The binder covers a helical surface of GrpE, the bacterial nucleotide exchange factor. Alanines, leucines and a valine give this patch a nonpolar character, and arginines, glutamates and a few neutral polar residues accompany them. The binder is a nanobody (VHH) that reaches the surface with all three of its CDR loops. Every structure and outcome here is a computed prediction, and none comes from an experiment.

Target sequence: MGDSGEGLIDADSRIQERMEELERERKKRHGKTVRDPEKVRAYESLKLARKELEAQLAATTNDRRRTQLNQAIAEVDKRIAEASAALDS

Starting nanobody: EVQLVESGGGLVQPGRSLTLSCAASGFTIGFFRMGWYRQAPGKQRELVAAIIISIGNYADSVKGRFTISRDNAKNSIYLQMNSLRPEDTALYYCAREEYGPGGYRPDYWGQGTQVTVSS

Structure prediction before any mutation:
């Protein structure tokens, strides 16, 4: 069933809670730093994109598609590092 | 502020091609899943193509004919539409997608660009 509803109903709540935790940790560490909500959203989007790409990789046996997916996963890891660094600035 | 601006729509004959463009501002396009949707008269808006990093996914009705692409330097996505058919007639929307309950959902939309395929 793809759709899920039940386990994924809580995914939005967990994303919200995680964003709030990250904001609290950043405020405590810097005292007065207010993180740009759009940068936090971009970072979380990349982490979720990585999960989606892993799921697609697990679902296919096509060699060309698997090569493309592995390259994309490597690229998303680079972008996660970039986005994480932007949050710490 | 987040904005998405589509262009490239028009009236074309069946079998011909069009390229749609979507310019994004207010965010870095490469950090998000981006999508093209379309809505024909009397129908629900449907996903046509989505791109995550370099990976495109397509609705069955357009596989092999449409290609989504991204240009991070121009902060834009494109939809190359080949072998157009009358049933591709629709208002085409660019969307940024955010993960939430039930999967990815658009959180920002453009105003749309009309594609009409008619002899």
């Amino acid at each position: 069933m793809g759709d899920s509803g039940e386990g994924l109903i809580d995914a939005d709540s967990r994303i919200q809670e995680r964003m709030e935790e990250l904001e609290r940790e950043r405020k405590k560490r810097h005292g007065k730093t207010v993180r740009d909500p759009e940068k936090v959203r971009a970072y979380e989007s990349l982490k979720l994109a990585r999960k989606e790409l892993e799921a697609q990789l697990a679902a296919t046996t096509n060699d060309r598609r698997r090569t493309q997916l592995n390259q994309a996963i490597a690229e998303v890891d680079k972008r996660i590092a970039e986005a994480s660094a932007a949050l710490d600035s | 502020e987040v904005q998405l601006v589509e262009s490239g729509g028009g009236l074309v004959q069946p079998g011909r091609s069009l390229t749609l463009s979507c310019a994004a501002s207010g965010f870095t396009i490469g950090f998000f899943r981006m999508g093209w949707y379309r809505q024909a008269p009397g129908k629900q808006r449907e996903l046509v193509a989505a791109i995550i990093i370099s990976i495109g996914n397509y609705a069955d009705s357009v596989k092999g004919r449409f290609t989504i692409s991204r240009d991070n330097a121009k902060n834009s996505i494109y939809l190359q539409m080949n072998s157009l058919r009358p049933e591709d007639t629709a208002l085409y929307y660019c969307a940024r997608e955010e993960y939430g309950p039930g999967g990815y959902r658009p959180d920002y939309w453009g105003q749309g660009t009309q594609v009409t395929v008619s002899s």

Residues are numbered sequentially along each chain, without an antibody numbering scheme. In the starting model, F31 of CDR1 rests on target A42, L46 and R79 and makes a backbone hydrogen bond to S45, while binder F32 lies against target R41, A42 and S45. In CDR2, I52, I53 and I55 cover parts of two helical stretches of the target, A49 to L53 and Q68 to V76, and binder N57 hydrogen bonds to target Q56. In CDR3, R96 and E98 form salt bridges with target E38 and R41 respectively, and binder Y99 meets target L48.

Each variant is made from the baseline, the best design so far, and compared with it. Mutations are always in the binder, and they carry forward only when a variant becomes the new baseline.

## Variant 1: R96L

R96L is disfavored by the calculation. The arginine forms a salt bridge with target E38, although it also sits near the like charge of target R41. Leucine makes no lasting contact, and the nanobody shifts: binder F31 loses target A42 and its hydrogen bond to S45, while binder I53 trades target A72 for A49. The salt bridge probably helps position the binder, outweighing the nearby repulsion.

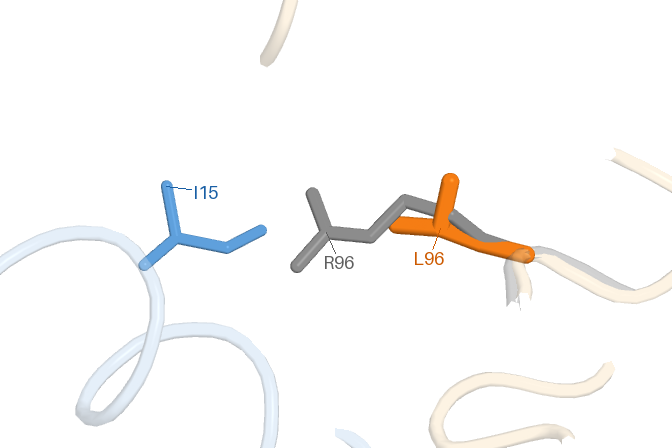
R96L near target I15, with the old binder laid onto the new pose; in the close-ups the old side chain is gray, the new one orange and target residues blue. In every panel, a dashed line is a polar contact in that particular model; the text counts only contacts that most of the models share.

## Variant 2: P101M

P101M leaves predicted binding about the same, so the baseline stays. Neither proline nor methionine at this CDR3 position keeps a steady hold on the target. A larger hydrophobic side chain generally offers little unless it has a surface to bury against.

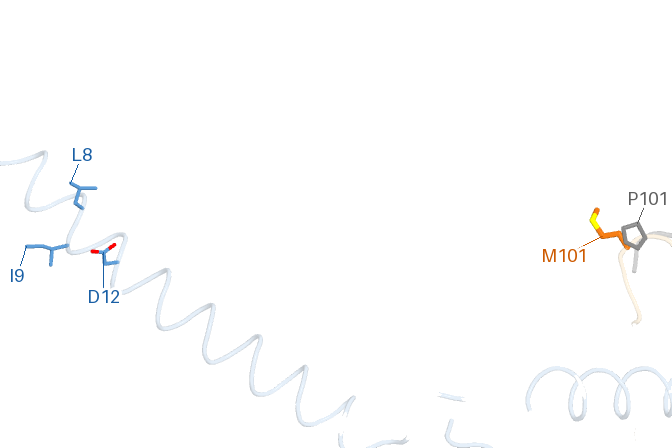
P101M, shown with target L8, I9 and D12.

## Variant 3: F31S/I52Q/S54Y

F31S/I52Q/S54Y is predicted to bind far worse. In the baseline, binder F31 covers target A42, L46 and R79, binder I52 sits on target A49, E52 and L53, and binder S54 only grazes target A72. The variant cannot be placed reliably, so its contacts are unknown. Making two hydrophobic anchors polar is a plausible cause, but the bulky tyrosine may also contribute.

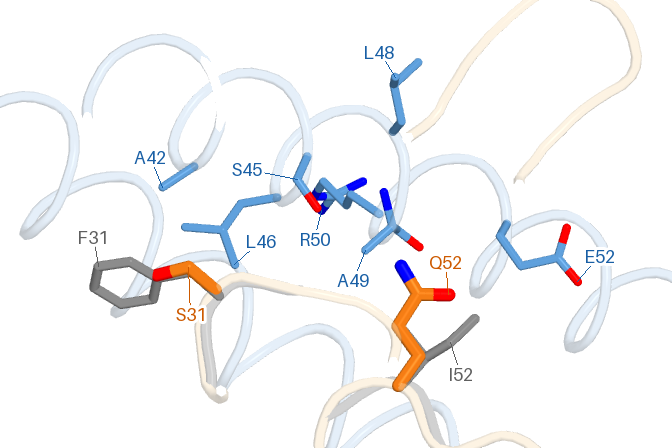
F31S and I52Q laid onto the earlier design's pose, with target A42, S45, L46, A49 and E52.

## Variant 4: P101Y/Y104L

With P101Y/Y104L, the modelled interface is essentially unchanged, and neither mutation is kept. Position 101 again finds no stable partner. Binder Y104 only brushes target L48, A49 and E52, and leucine gives up even that, which suggests that the tyrosine contributes little as it sits.

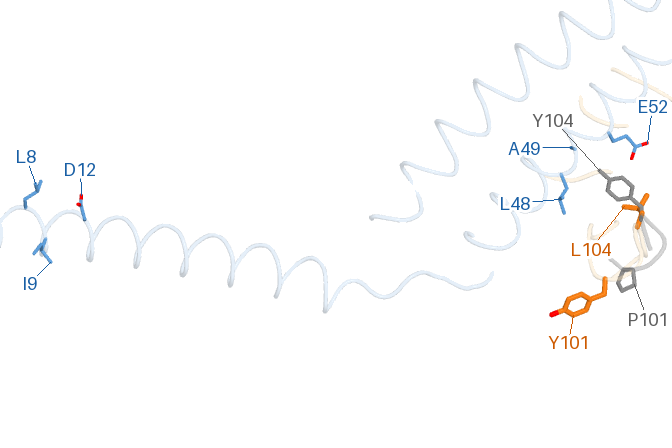
Y104L and P101Y, with target L8, I9, D12, L48, A49 and E52.

## Variant 5: I55L/G56A

I55L/G56A is inferior by the score. Binder I55 nestles among target L53, Q68, L69 and A72, and binder G56 lightly touches target R65. The variant has no dependable pose. Leucine is as hydrophobic as isoleucine but branches differently, and alanine restricts a backbone that glycine leaves free, so either packing shape or loop conformation could be responsible.

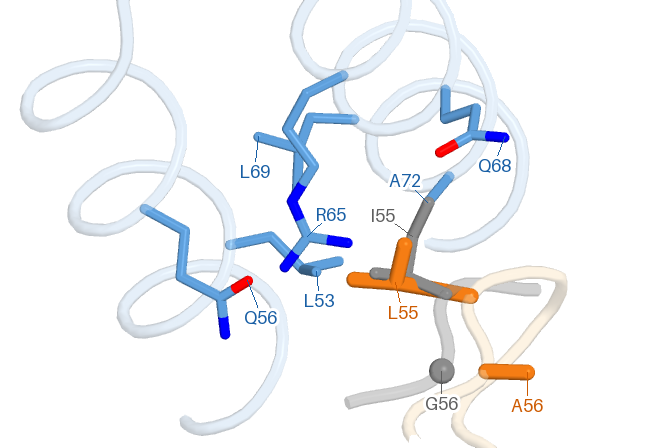
I55L and G56A among target L53, Q56, R65, Q68, L69 and A72.

## Variant 6: I55M/G56D

The calculation disfavors I55M/G56D. An aspartate near target R65 might in principle form a salt bridge, but the binder's placement is too uncertain to show one, or to show methionine taking over the isoleucine's packing. Because the same two positions change together again, their effects remain entangled.

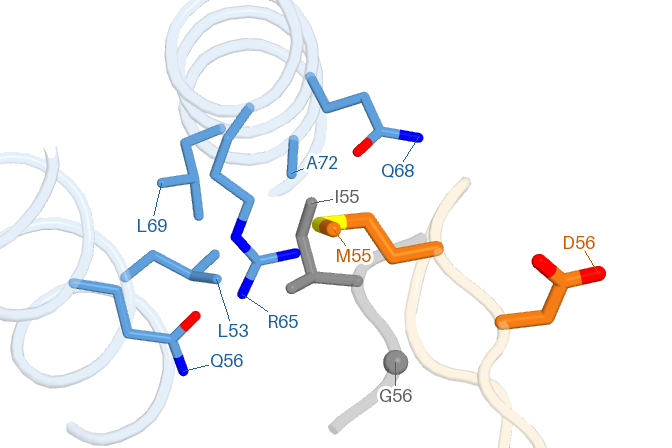
I55M and G56D, with target L53, R65, Q68, L69 and A72.

## Variant 7: F31M/G100F

F31M/G100F is level with the baseline by the score and is not adopted. Methionine reproduces the phenylalanine's contacts with target A42, L46 and R79 and keeps the backbone hydrogen bond to S45, so an aromatic ring appears unnecessary here. Binder F100, like the glycine before it, has no lasting contact. Binder Y104 settles onto target L48, without evident benefit.

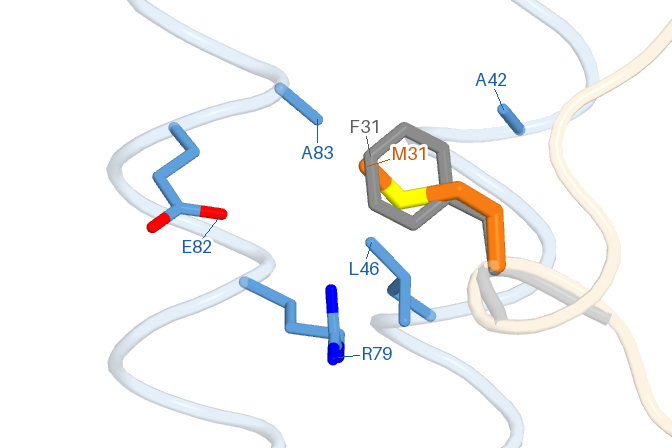
F31M beside target A42, L46, R79, E82 and A83.

## Variant 8: S54V/I55L/G56Y

The modelled interface deteriorates sharply with S54V/I55L/G56Y. In the baseline, the well-packed binder I55 is flanked by two small residues that just reach target A72 and R65. No trustworthy pose emerges for the variant. Enlarging both flanks may crowd the helix or distort CDR2, although no single mutation can be blamed.

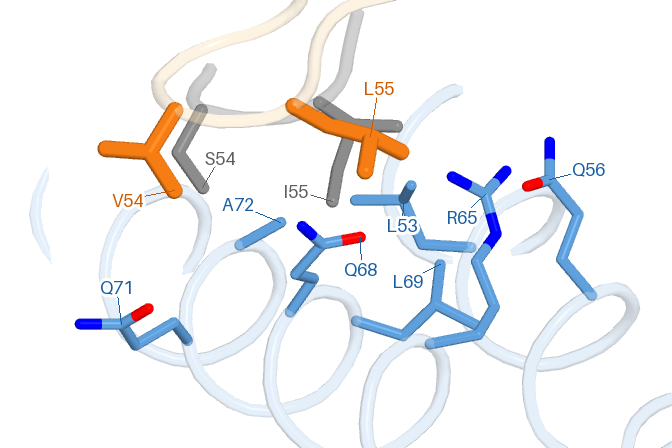
I55L and S54V, with target L53, R65, Q68, L69, Q71 and A72.

## Variant 9: Y104F

Y104F is favored by the calculation and becomes the baseline. Where tyrosine only skims target L48, A49 and E52, phenylalanine packs against L48 and A49. The two side chains differ by one hydroxyl, a group that is costly to bury without a hydrogen bonding partner. Removing it probably lets the ring lie closer to this nonpolar patch. Leucine made no steady contact here in variant 4, so the ring's size and shape seem to matter too.

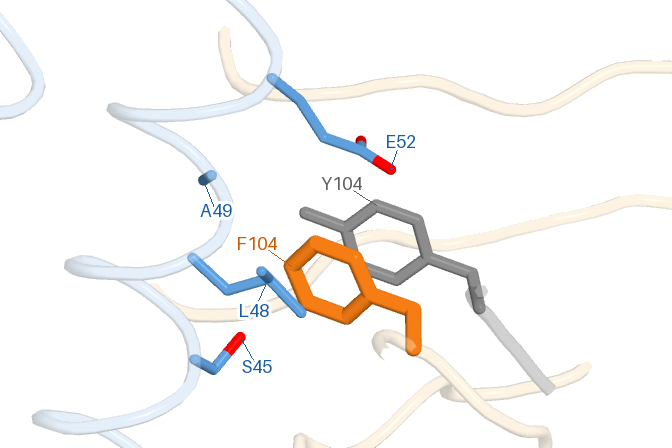
Y104F against target S45, L48, A49 and E52.

## Variant 10: F32H/Y99D/F104M

F32H/Y99D/F104M is predicted to bind worse than the new baseline. Binder H32 keeps target R41 and A42 but loses S45. Binder D99 keeps target L48 but loses E44, which the tyrosine touches in this baseline and which could repel an aspartate. Binder M104 leaves target L48 and A49 and merely grazes E52. Packing thins at all three sites, so the cost may be shared.

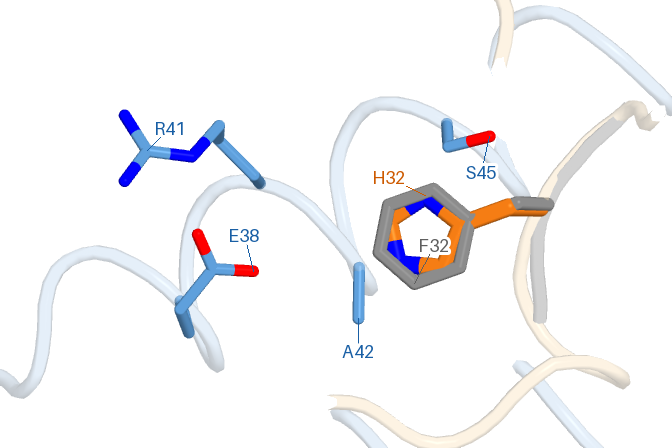
F32H, with target E38, R41, A42 and S45.

## Variant 11: I52K

I52K is strongly disfavored by the calculation. The isoleucine lies on target A49, E52 and L53, whereas the lysine variant finds no reliable binding position. Target E52 might look like a partner for lysine, but the rest of the site is nonpolar. Burying a charge while losing a compact hydrophobic side chain is the likely penalty.

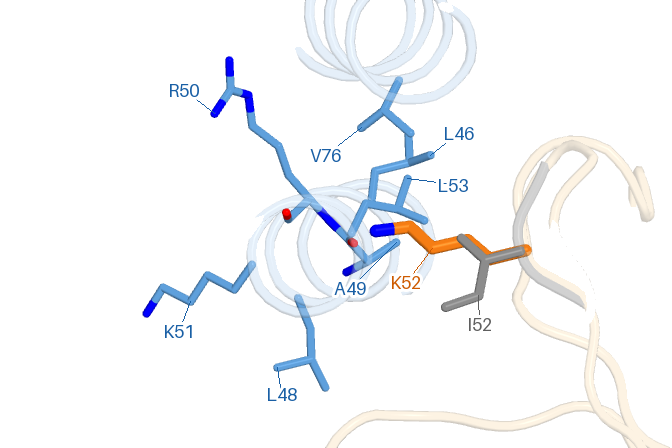
I52K laid onto the earlier design's pose, with target L46, A49, L53 and V76.

## Variant 12: E98W

E98W makes no appreciable difference to the score and is not carried forward. Glutamate both packs against target R41 and forms a salt bridge with it. Tryptophan keeps the packing, and binder D107 takes up a salt bridge to the same arginine. This replacement may explain why losing the original charge pair costs so little.

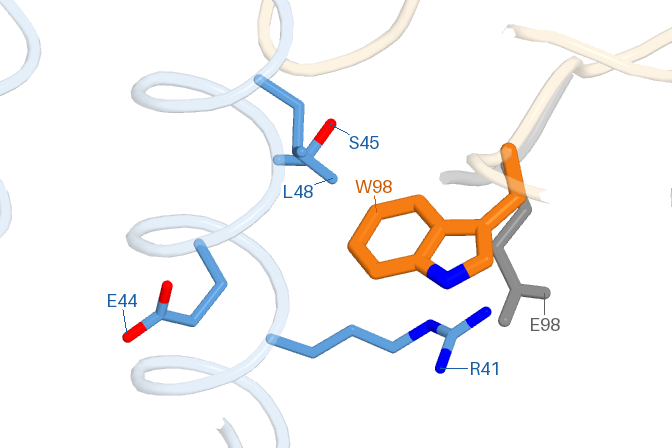
E98W with target R41, E44, S45 and L48, the old binder laid onto the new pose.

## Variant 13: I53Y

I53Y is far inferior by the score. In the baseline, the isoleucine fits against target A72, E75, V76 and R79; with tyrosine, the model cannot settle on a pose. A long, flat ring with a polar tip probably does not fit a space that suits a short, branched side chain.

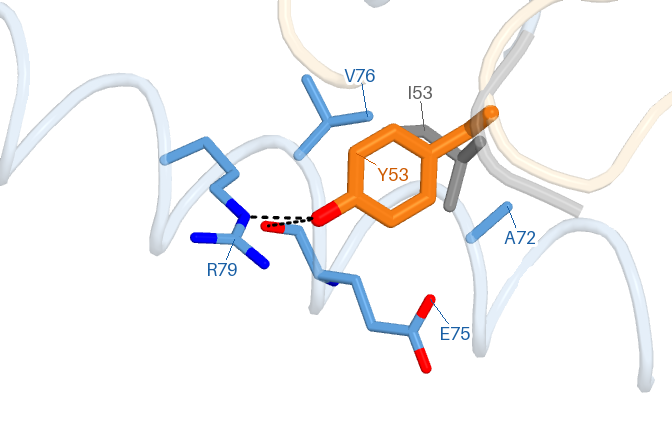
I53Y beside target A72, E75, V76 and R79.

## Variant 14: I55G/E98S

Predicted binding is much worse for I55G/E98S. Glycine removes the side chain that fills the space among target L53, Q68, L69 and A72, and serine removes a charge paired with target R41. The resulting pose is uncertain. Since position 98 tolerates losing its charge in variant 12, the missing isoleucine is the likelier cause, though it is not tested alone.

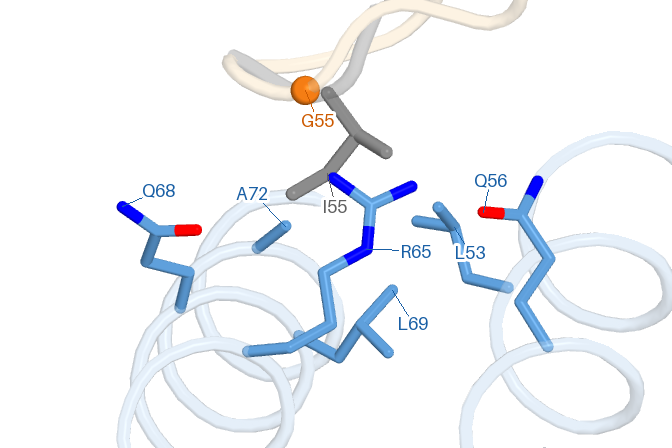
I55G laid onto the earlier design's pose, with target L53, Q68, L69 and A72.

## Variant 15: F31M

On its own, F31M is neither favored nor disfavored, and the baseline keeps phenylalanine. Methionine holds target A42 and L46 and the backbone hydrogen bond to S45, but this time does not pack against R79. Simple packing on that arginine appears to be worth little.

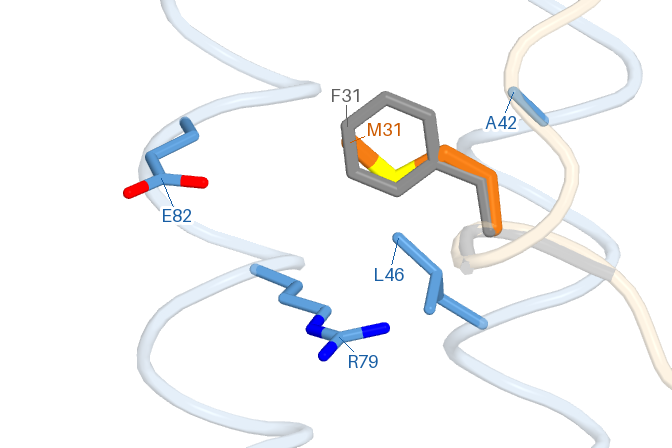
F31M, with target A42, L46, R79 and E82.

## Variant 16: F32M/R96T

With F32M/R96T, the modelled interface deteriorates. Neither new residue engages the target, so the ring's packing on target R41, A42 and S45 disappears along with the salt bridge to E38. The binder shifts: its G30 loses a backbone hydrogen bond to target R79, and its F31 loses target A42 and the bond to S45. The resemblance to variant 1 implicates the lost arginine, but F32M may add to the cost.

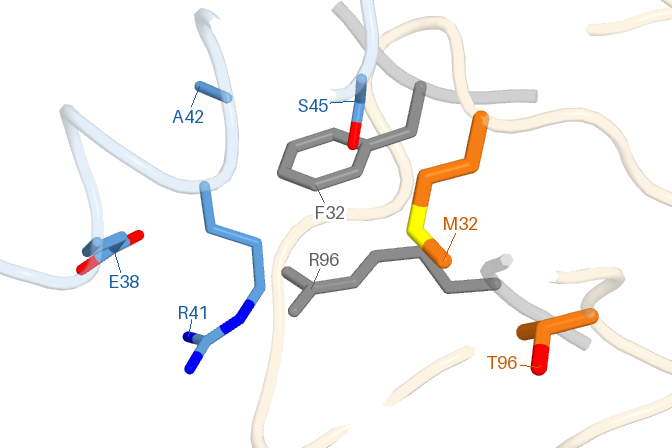
F32M and R96T, with target E38, R41, A42 and S45.

## Variant 17: E97N/E98D

E97N/E98D is predicted to bind far better, and both mutations join Y104F in the baseline. Binder N97 grazes target S45 just as glutamate did. Binder D98 keeps the salt bridge to target R41 without the former packing, and binder I53 loses its contact with target R79. These contacts do not explain so large a gain. Shorter side chains or the reduced negative charge may suit CDR3, but neither mutation is isolated.

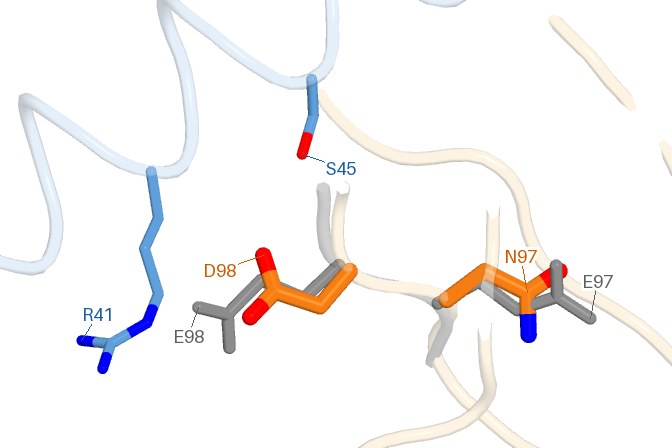
E98D and E97N next to target R41 and S45.

## Variant 18: N57S/Y99L

By the score, N57S/Y99L is inferior to this baseline. Serine preserves the asparagine's hydrogen bond to target Q56. Binder Y99 now spans target R41, E44 and L48, whereas leucine reaches only L48. The smaller footprint at 99 is the visible loss, although a cost from N57S cannot be excluded.

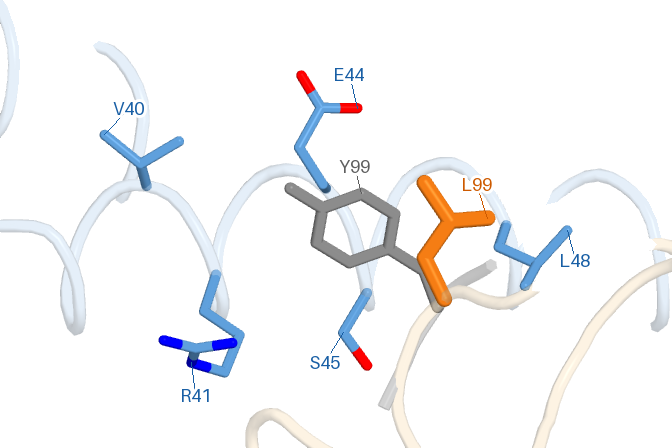
Y99L, with target V40, R41, E44, S45 and L48.

## Variant 19: F31D/S54T/Y99P

The modelled interface improves with F31D/S54T/Y99P, which becomes the baseline. Binder D31 still touches target A42 and L46, replaces packing on R79 with a salt bridge, and restores the backbone hydrogen bond to S45 that the preceding baseline lacks. Binder T54, like serine, hardly reaches target A72. Binder P99 sits on target E44 and S45 in place of the tyrosine's R41, E44 and L48, and binder F104 gains target S45. The new charge pair and a stiffer CDR3 are both plausible reasons, but the credit belongs to the three mutations together.

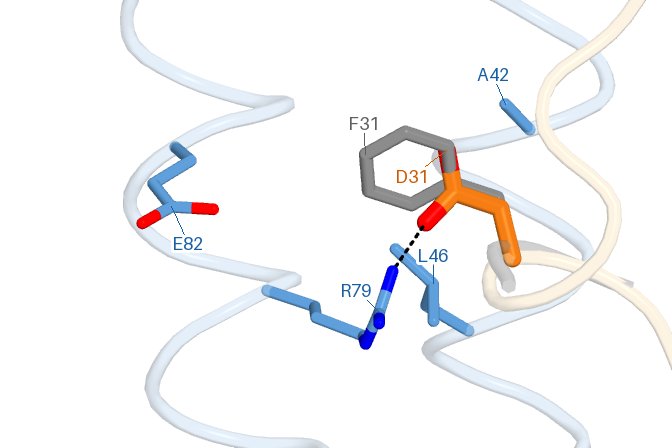
F31D beside target A42, L46, R79 and E82.

## The resulting design

The best design overall is variant 19, which carries F31D/S54T/E97N/E98D/Y99P/Y104F relative to the start. It is predicted to bind far better than the starting nanobody, and its interface is modelled with confidence.

Final nanobody: EVQLVESGGGLVQPGRSLTLSCAASGFTIGDFRMGWYRQAPGKQRELVAAIIITIGNYADSVKGRFTISRDNAKNSIYLQMNSLRPEDTALYYCARNDPGPGGFRPDYWGQGTQVTVSS

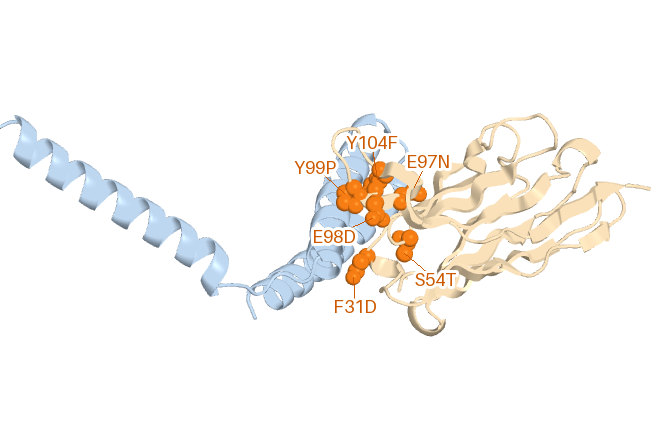
The whole final complex, with the target pale blue, the binder pale orange and the side chains that differ from the start as orange spheres.

## What this surface wants from a binder

The predictions favor compact, branched hydrophobic residues in CDR2: binder I52 on target A49 and L53, binder I53 on target A72, E75 and V76, and binder I55 among target L53, Q68, L69 and A72. Around them, the best design has a small residue at 54, a glycine at 56 whose backbone hydrogen bonds to target R65, and an asparagine at 57 bonded to target Q56.

Along the target helix from E38 to E52, the calculation favors phenylalanine at binder 104 and arginine at binder 96, the latter paired with target E38. Phenylalanine at 32 is worth keeping, though it is only replaced in combinations. Binder 31 accepts phenylalanine, methionine or aspartate, the last pairing with target R79. Binder N97, D98 and P99 are favored as members of groups, and the salt bridge from D98 is not among the final model's main contacts. Added bulk at binder 100 and 101 brings no predicted gain.

The changes to avoid, by these predictions, are lysine at 52, a large ring at 53, replacing I55 and G56 together, stripping the side chain from 55, and removing the arginine at 96.